The surface covered by this 93-residue minibinder is a patch of loops and neighbouring helices on dihydropyrimidine dehydrogenase from Halobacteria, where arginines lie among acidic and nonpolar side chains. All structures and binding outcomes here are computed rather than measured.

Target sequence: MFSPPLALASLSGESDADWARSGADYAGCAFLGGIAIDDRSRAAARELVARDRTEFLPDDPLTFVDRQLQALEPESTPIQPAVNVRSATREPIRDVAQVCHEHDALLEINAHCRQDELCAVGCGETLLADTDRLAGYVETAASTSAAVGVKVRAEVPGVELPVLAGVLESAGASFVHVDAMDTESVIAEIADATDLFVIANNGVRDEETVREYVEYGADAVSVGRPSDNPVVLERVHDAVVAQLES

Starting binder: MDFDKKAYKLISEFTGGKVKITPESIREYVEEYEKEDDDSPKDLAQNYIDNEIYEERIKQGYAPKDAFLGIDYDTFRKYRDEYTELYLEKEKE

The predicted pose of the binder on its target:
């Protein structure tokens, strides 16, 4: 899906094209966003900004995504572009998926965020318990021929991630991006249950943490908060090259 | 074993006493960001420690790739990780 098998995981309001370019010496993929694309998720993002969080709040989310992907055009920066989106509704998913498809970018549906404001409008991890709605987002995106996946979270009560991942695969997802929390073995369960490309996240920082996820069957790993630390990026890069690229 | 004192000494010597990481400062950071972030408490603690050292070394004039030059990383990582695990286990009783 991308090489080297290290991704930069989306951050809030800081994960733009310049950030992706800064990590491109180490990463094969960068997930821009999370960007809110519908009225309800944008209202939640404004509440987050009101309490001093950094969020993307462009006047026109589709134009913003298009311009960010244009800034990452691959001529001097060979990185797979991707975009993480937040939506409480299905309709805007189609439009952003078309933009991603036009740029050969991956679309990642955000189903992992825990912020109260996002969850209150039906975004983030609330999608994990609403299987039909989340599968509908995936189907809508896949209908545009965009490569679509979902960022999910372990340790959400009542959610069986391997079962959910199978539903998302049937809906047309190509990848799943898993915040394993402290339950890293969930990666093995998902890898056993599906043929999805599995990106493992949380606590990835060195050879030992990469080895654990690779042994569980991850196809790639991602680094979020440490993505501005080139010592961490280099360690993880060297580990994924050694362990996943023969 | 008194490994929290060893990690503290290593960090202090490595940064010339400019970075002071204590069980209290780790707890304050984790508690502040646990509700705001998608990361686990263990990951937050480890990110805090690495970032405090990195930022200070940059401030001292080291290039980004050299921020940890001269530290025994395997020894540092072992004490950082063991300290983090014991701290977080006590908080989860």
């Amino acid at each position: 899906m991308f090489s080297p098998p290290l991704a930069l995981a989306s951050l809030s309001g800081e994960s733009d094209a310049d950030w992706a370019r800064s990590g491109a010496d180490y990463a094969g993929c960068a997930f821009l966003g999370g960007i809110a694309i519908d009225d309800r998720s944008r209202a939640a993002a404004r509440e987050l900004v009101a309490r001093d969080r950094t969020e993307f709040l462009p006047d026109d989310p589709l134009t913003f995504v298009d311009r960010q992907l244009q800034a990452l055009e691959p001529e001097s920066t060979p990185i797979q572009p991707a975009v993480n989106v937040r939506s409480a509704t299905r309709e805007p998913i189609r439009d952003v998926a078309q933009v991603c498809h036009e740029h050969d970018a991956l679309l990642e549906i955000n189903a992992h965020c825990r912020q109260d404001e996002l969850c209150a409008v039906g975004c983030g991890e609330t999608l994990l318990a609403d299987t039909d709605r989340l599968a509908g987002y995936v189907e809508t995106a896949a209908s545009t021929s965009a490569a679509v996946g979902v960022k999910v979270r372990a340790e959400v009560p009542g959610v069986e991630l391997p079962v959910l991942a199978g539903v998302l695969e049937s809906a047309g997802a190509s990848f799943v991006h898993v915040d394993a929390m402290d339950t890293e073995s969930v990666i093995a369960e998902i890898a056993d249950a599906t043929d999805l490309f599995v990106i493992a996240n949380n606590g990835v920082r060195d050879e030992e943490t990469v080895r654990e996820y690779v042994e569980y069957g991850a196809d790639a790993v991602s680094v979020g908060r440490p993505s501005d630390n080139p010592v961490v990026l280099e360690r993880v890069h060297d580990a994924v090259v050694a362990q996943l690229e023969s | 074993m008194d490994f929290d004192k060893k990690a503290y000494k290593l960090i202090s010597e490595f940064t010339g006493g400019k970075v002071k990481i204590t069980p209290e400062s780790i707890r304050e950071y984790v508690e502040e960001y646990e509700k705001e972030d998608d990361d686990s408490p263990k990951d937050l603690a480890q990110n805090y420690i690495d970032n405090e050292i990195y930022e200070e070394r940059i401030k001292q004039g080291y290039a980004p790739k050299d921020a940890f030059l001269g530290i025994d990383y395997d020894t540092f990582r072992k004490y950082r990780d063991e300290y983090t695990e014991l701290y977080l286990e006590k908080e989860k009783e």

Each design is compared with the parent sequence, the best binder up to that point. Changes are always in the binder.

Which is predicted to bind more strongly, E36Q + D50E or the starting sequence? In helix 2, E36 forms salt bridges with target R51 and R53. In helix 3, D50 pairs with target R205.

Result: The variant appears stronger and becomes the parent sequence. Q36 hydrogen-bonds with the target loop from D52 to T54, while E50 switches to target R235. The longer acid may reach that arginine more easily, but either change could account for the gain.

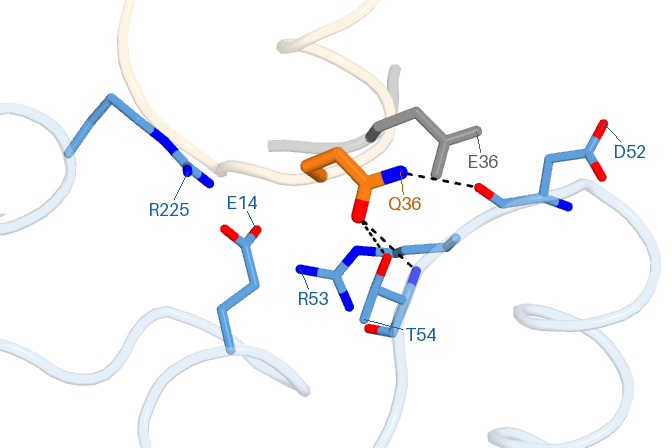
E36Q near target D52, R53 and T54, with the old side chain gray, the new one orange and target residues blue. The close-ups each come from a single predicted structure, whose polar contacts are dashed; some don't hold up in repeat predictions, and the text doesn't count them.

Does Y33I + E50R make the binder stickier? Y33, in helix 2, rests against target R225, and E50 pairs with target R235.

Result: No, it is predicted to be far less sticky. No reliable complex emerges. Plausibly, R50 repels the target's arginines, or isoleucine cannot replace the flat ring.

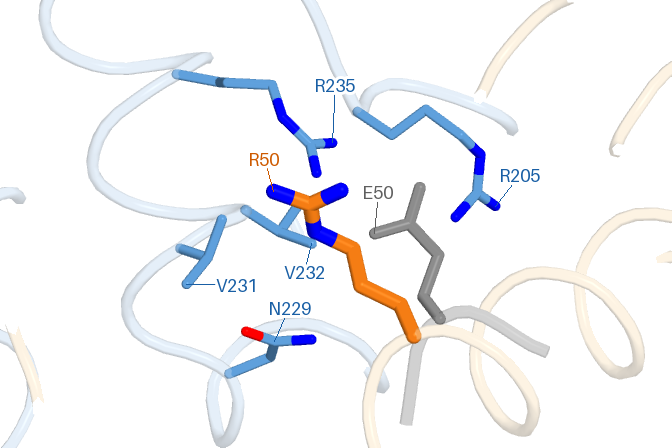
E50R near target R205, N229 and R235.

Is D38F + K65P predicted to bind more strongly? Loop residue D38 contacts target C113 and hydrogen-bonds with R114 and Q115. K65, in a later loop, only grazes target Y26 and E234.

Result: No, it appears to bind far more weakly. Its placement on the target is uncertain. Phenylalanine cannot make the aspartate's side-chain hydrogen bonds, and proline may distort its own loop.

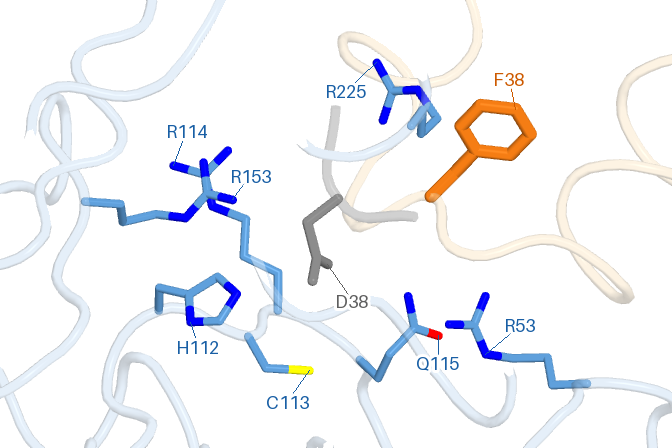
D38F near target H112, C113, R114 and Q115.

How does D37Q + R77Y rank against the parent sequence? D37, in helix 2, forms a salt bridge with target R225, and R77, in helix 4, forms one with target E208.

Result: The parent is predicted to bind much more strongly. The variant has no dependable bound model, possibly because two complementary charges disappear at once.

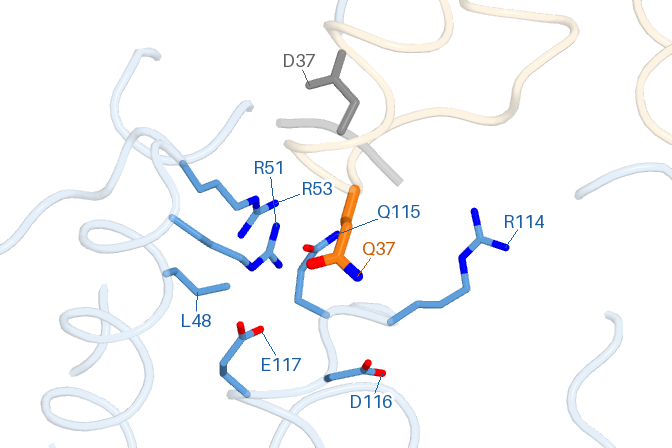
D37Q with target R53, R114, Q115 and D116.

Does F76H make the binder stickier? F76 sits in helix 4 and has no consistent contact with the target.

Result: No, predicted binding falls sharply. H76 has no consistent contact either, though binder K35 and Q36 lose hydrogen bonds far away. The contacts offer no direct explanation; perhaps phenylalanine supports the binder's own fold better than the more polar histidine.

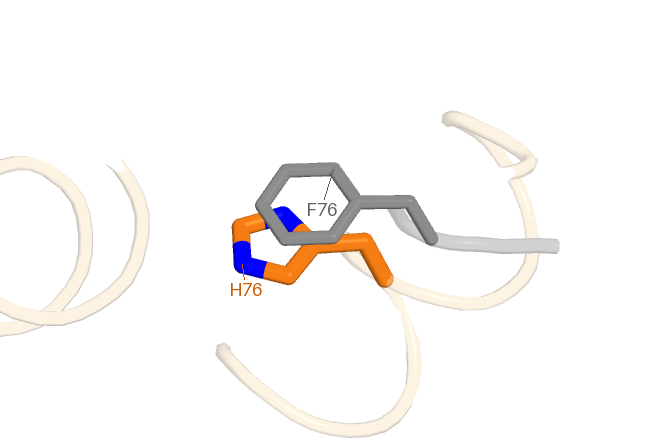
F76H, with no target residue near enough to draw.

Is D43S predicted to bind more strongly? D43, in helix 3, only brushes target N202, G203 and R205.

Result: Yes, it appears stronger, and S43 is carried forward. It hydrogen-bonds with target R205 through both backbone and side chain. Binder K35 and D38 gain salt bridges with target D116 and R114, respectively, although some hydrogen bonds from K35 and Q36 are lost. A small hydroxyl probably fits here better than a carboxylate, even beside an arginine.

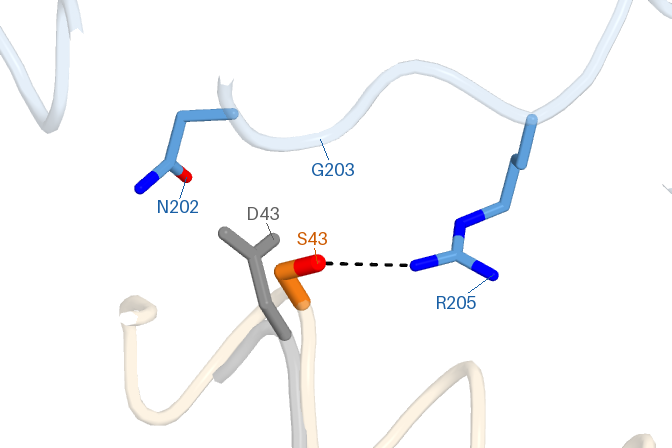
D43S near target N202, G203 and R205.

Which should bind more strongly, Q36F + P64A or the parent sequence? Q36 now lies loosely against target residues including R53 and Q115, and loop residue P64 skims target P230 and V231.

Result: The parent, by a wide predicted margin. F36 settles against target D52 and R53, and A64 keeps the light contacts, but the bridge from binder K35 to target D116 disappears. The ring may shift neighbouring polar contacts, or losing proline may loosen the loop.

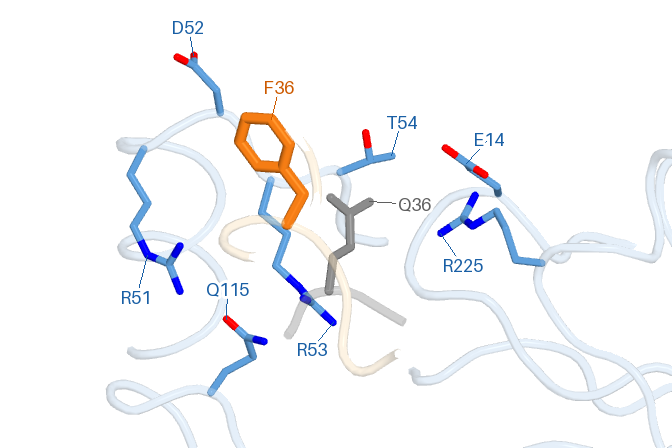
Q36F near target D52, R53 and Q115.

Does D38E + R77L make the binder stickier? D38 nestles against target H112, C113 and R114, pairing with the arginine, while R77 pairs with target E208.

Result: No, it is modelled as much less sticky. Both salt bridges vanish: E38 still meets target H112 and C113, while L77 hardly reaches target D206 and R235. Binder S43 also loses its bonds to target R205. Extra length at 38 and lost charge at 77 could each contribute.

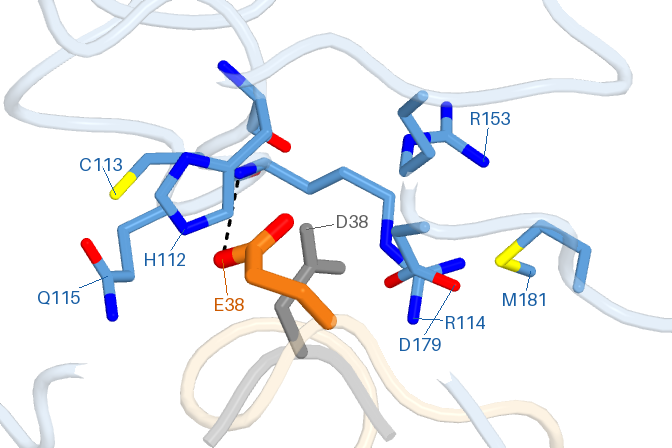
D38E near target H112, C113 and R114.

Is Q46D + Y73F predicted to bind more strongly? Q46, in helix 3, hydrogen-bonds with target R205. Y73, in helix 4, hydrogen-bonds with target D206 and lies against R235.

Result: No, it appears far weaker. D46 scarcely reaches target R205, and F73 retains only the packing with target R235. Aspartate is probably too short despite its favorable charge, and phenylalanine lacks the bonding hydroxyl; their separate costs are unknown.

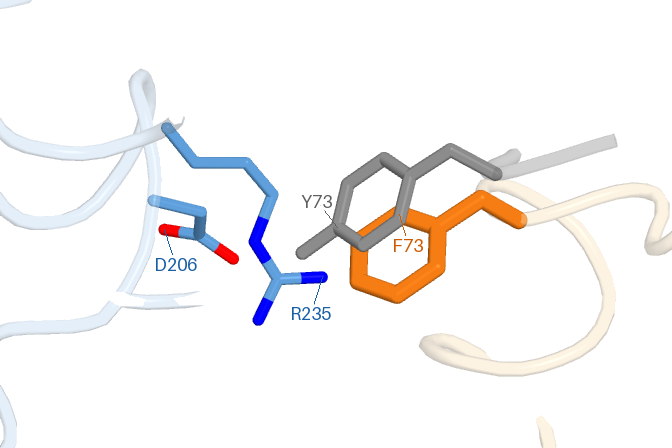
Y73F near target D206 and R235.

How does N47W rank against the parent sequence? N47, in helix 3, sits against target P226.

Result: The parent is expected to bind far more strongly. This single change leaves no convincing bound arrangement, suggesting too little room for tryptophan.

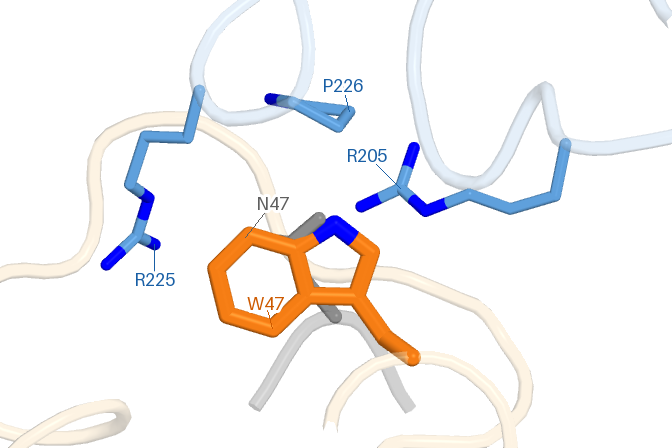
N47W near target R205, R225 and P226.

Does D38N + K65R make the binder stickier? D38 contacts target H112 and C113 and pairs with R114, while K65 grazes target Y26, P230 and V231.

Result: Yes, it is predicted to be stickier, and both changes join the parent sequence. N38 trades the salt bridge for hydrogen bonds with target H112 and the R114 backbone. R65 only brushes target P230 and V231. Asparagine may suit this loop because it keeps aspartate's size while adding a hydrogen-bond donor, though neither change is tested alone.

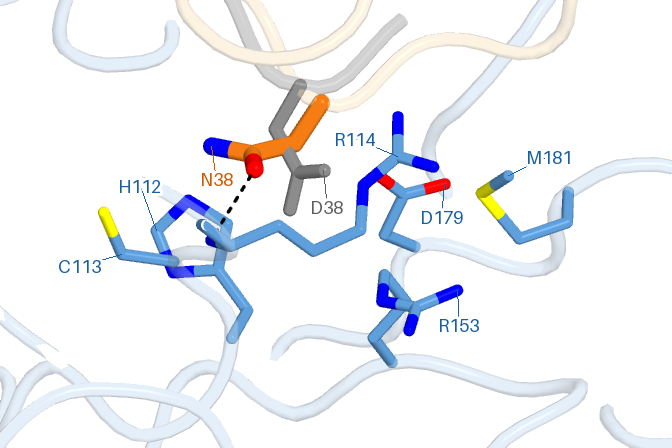
D38N near target H112, C113 and R114.

Is D37L + F68V predicted to bind more strongly? D37 pairs with target R225, and loop residue F68 leans on target V231.

Result: No, it appears much weaker. The binder cannot be placed reliably. Leucine removes a charge pair, and valine may be too short to preserve the nonpolar contact.

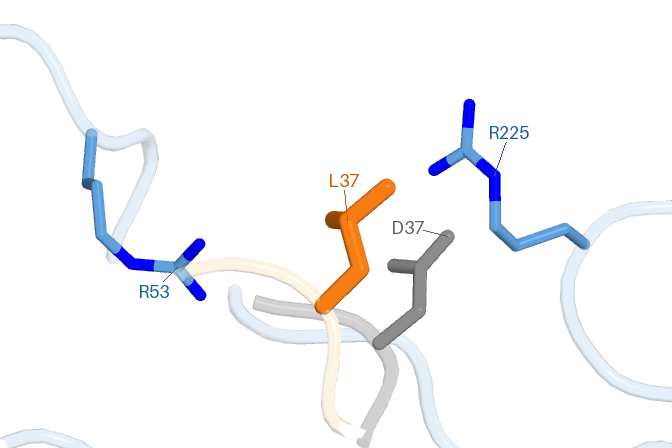
D37L near target R53 and R225.

Which should bind more strongly, Y73V + R77L or the parent sequence? Y73 hydrogen-bonds with target D206 and contacts R235, while R77 pairs with target E208.

Result: The parent is predicted to be stronger. V73 only skims target R235. L77 packs against that arginine, but this apparently does not repay the lost hydrogen bond and salt bridge.

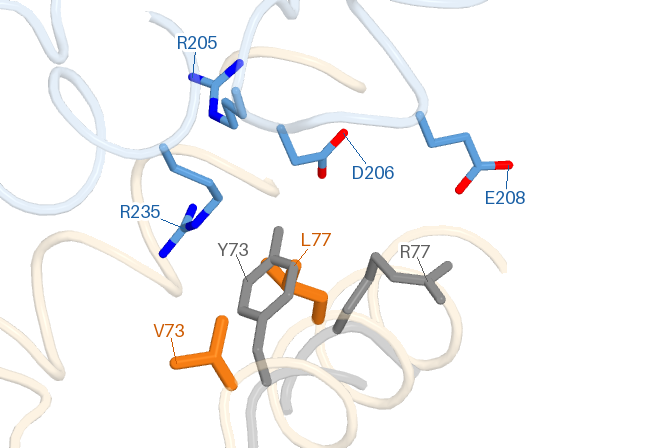
Y73V + R77L near target D206, E208 and R235.

Does D37W + R65Y make the binder stickier? D37 forms its salt bridge with target R225, and R65 lightly touches target P230 and V231.

Result: No, computed binding is far weaker. W37 lies against target R225 without pairing charges, and Y65 gains a hydrogen bond with target Y26 and packing with Y26 and P230. Binder Y33 loses its contact with target R225. The new aromatic contacts seem worth less than what the charged residues provide.

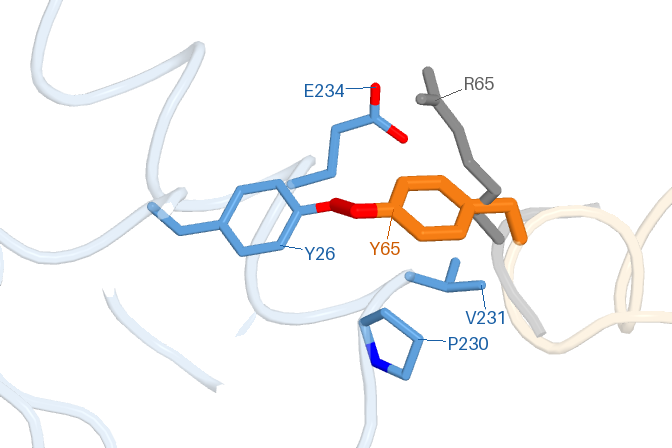
R65Y near target Y26, P230, V231 and E234.

Is R65V predicted to bind more strongly? R65 makes only glancing contact with target P230 and V231.

Result: No, it appears to bind far more weakly. V65 just grazes target Y26. Such small contact differences do not explain the drop; branched valine may strain the loop, or the positive charge may matter near target E234.

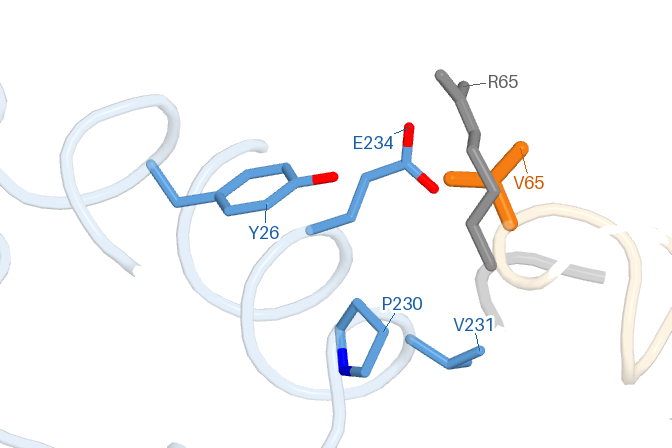
R65V near target Y26, P230, V231 and E234.

How does D39N + R77L rank against the parent sequence? Loop residue D39 bonds through its backbone with target R114 and sits near the like-charged target D179. R77 pairs with target E208.

Result: The parent is predicted to bind more strongly. N39 hydrogen-bonds with target D179, N201 and N202, but L77 forfeits the salt bridge, and binder S43 loses bonds to target G203 and R205. These losses may mask a benefit from removing the repulsion at 39.

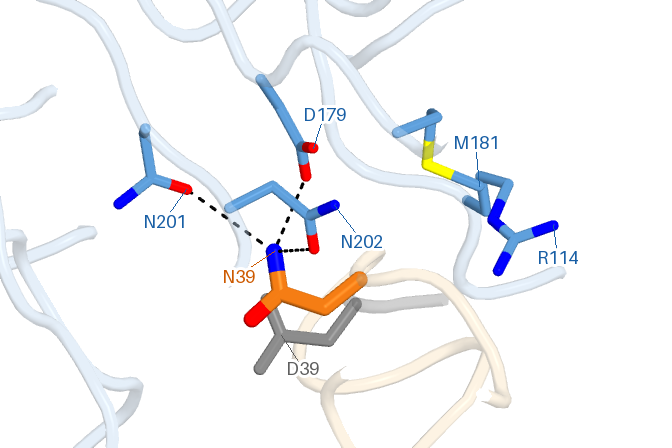
D39N near target R114, D179, N201 and N202.

The best design of the series carries E36Q + D38N + D43S + D50E + K65R. Its complex is modelled with confidence, and it is predicted to bind far more strongly than the starting binder.

Final sequence: MDFDKKAYKLISEFTGGKVKITPESIREYVEEYEKQDNDSPKSLAQNYIENEIYEERIKQGYAPRDAFLGIDYDTFRKYRDEYTELYLEKEKE

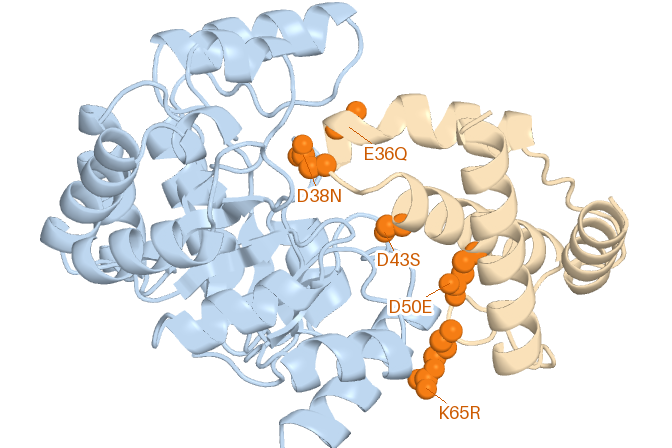
The whole final complex, with the target pale blue, the binder pale orange and side chains that differ from the start as orange spheres.

Against this target, the predictions favor matched charges around compact polar residues. Binder acids D37 and E50 meet target R225 and R235, while binder K35 and R77 meet target D116 and E208. Asparagine at 38 and serine at 43 hydrogen-bond with the target's loops, and binder Q36, Q46 and Y73 reach target R53, R205 and D206, respectively. Nonpolar packing belongs over target P230 and V231, which binder Y54, P64 and F68 cover.

The clearest things to avoid, each tested alone, are tryptophan at 47, valine at 65 and histidine at 76, so even positions with little target contact deserve care. Designs that enlarge residue 38, remove the hydroxyl at 73 or neutralize 37 or 77 also have weaker predicted binding, although that evidence comes from paired changes.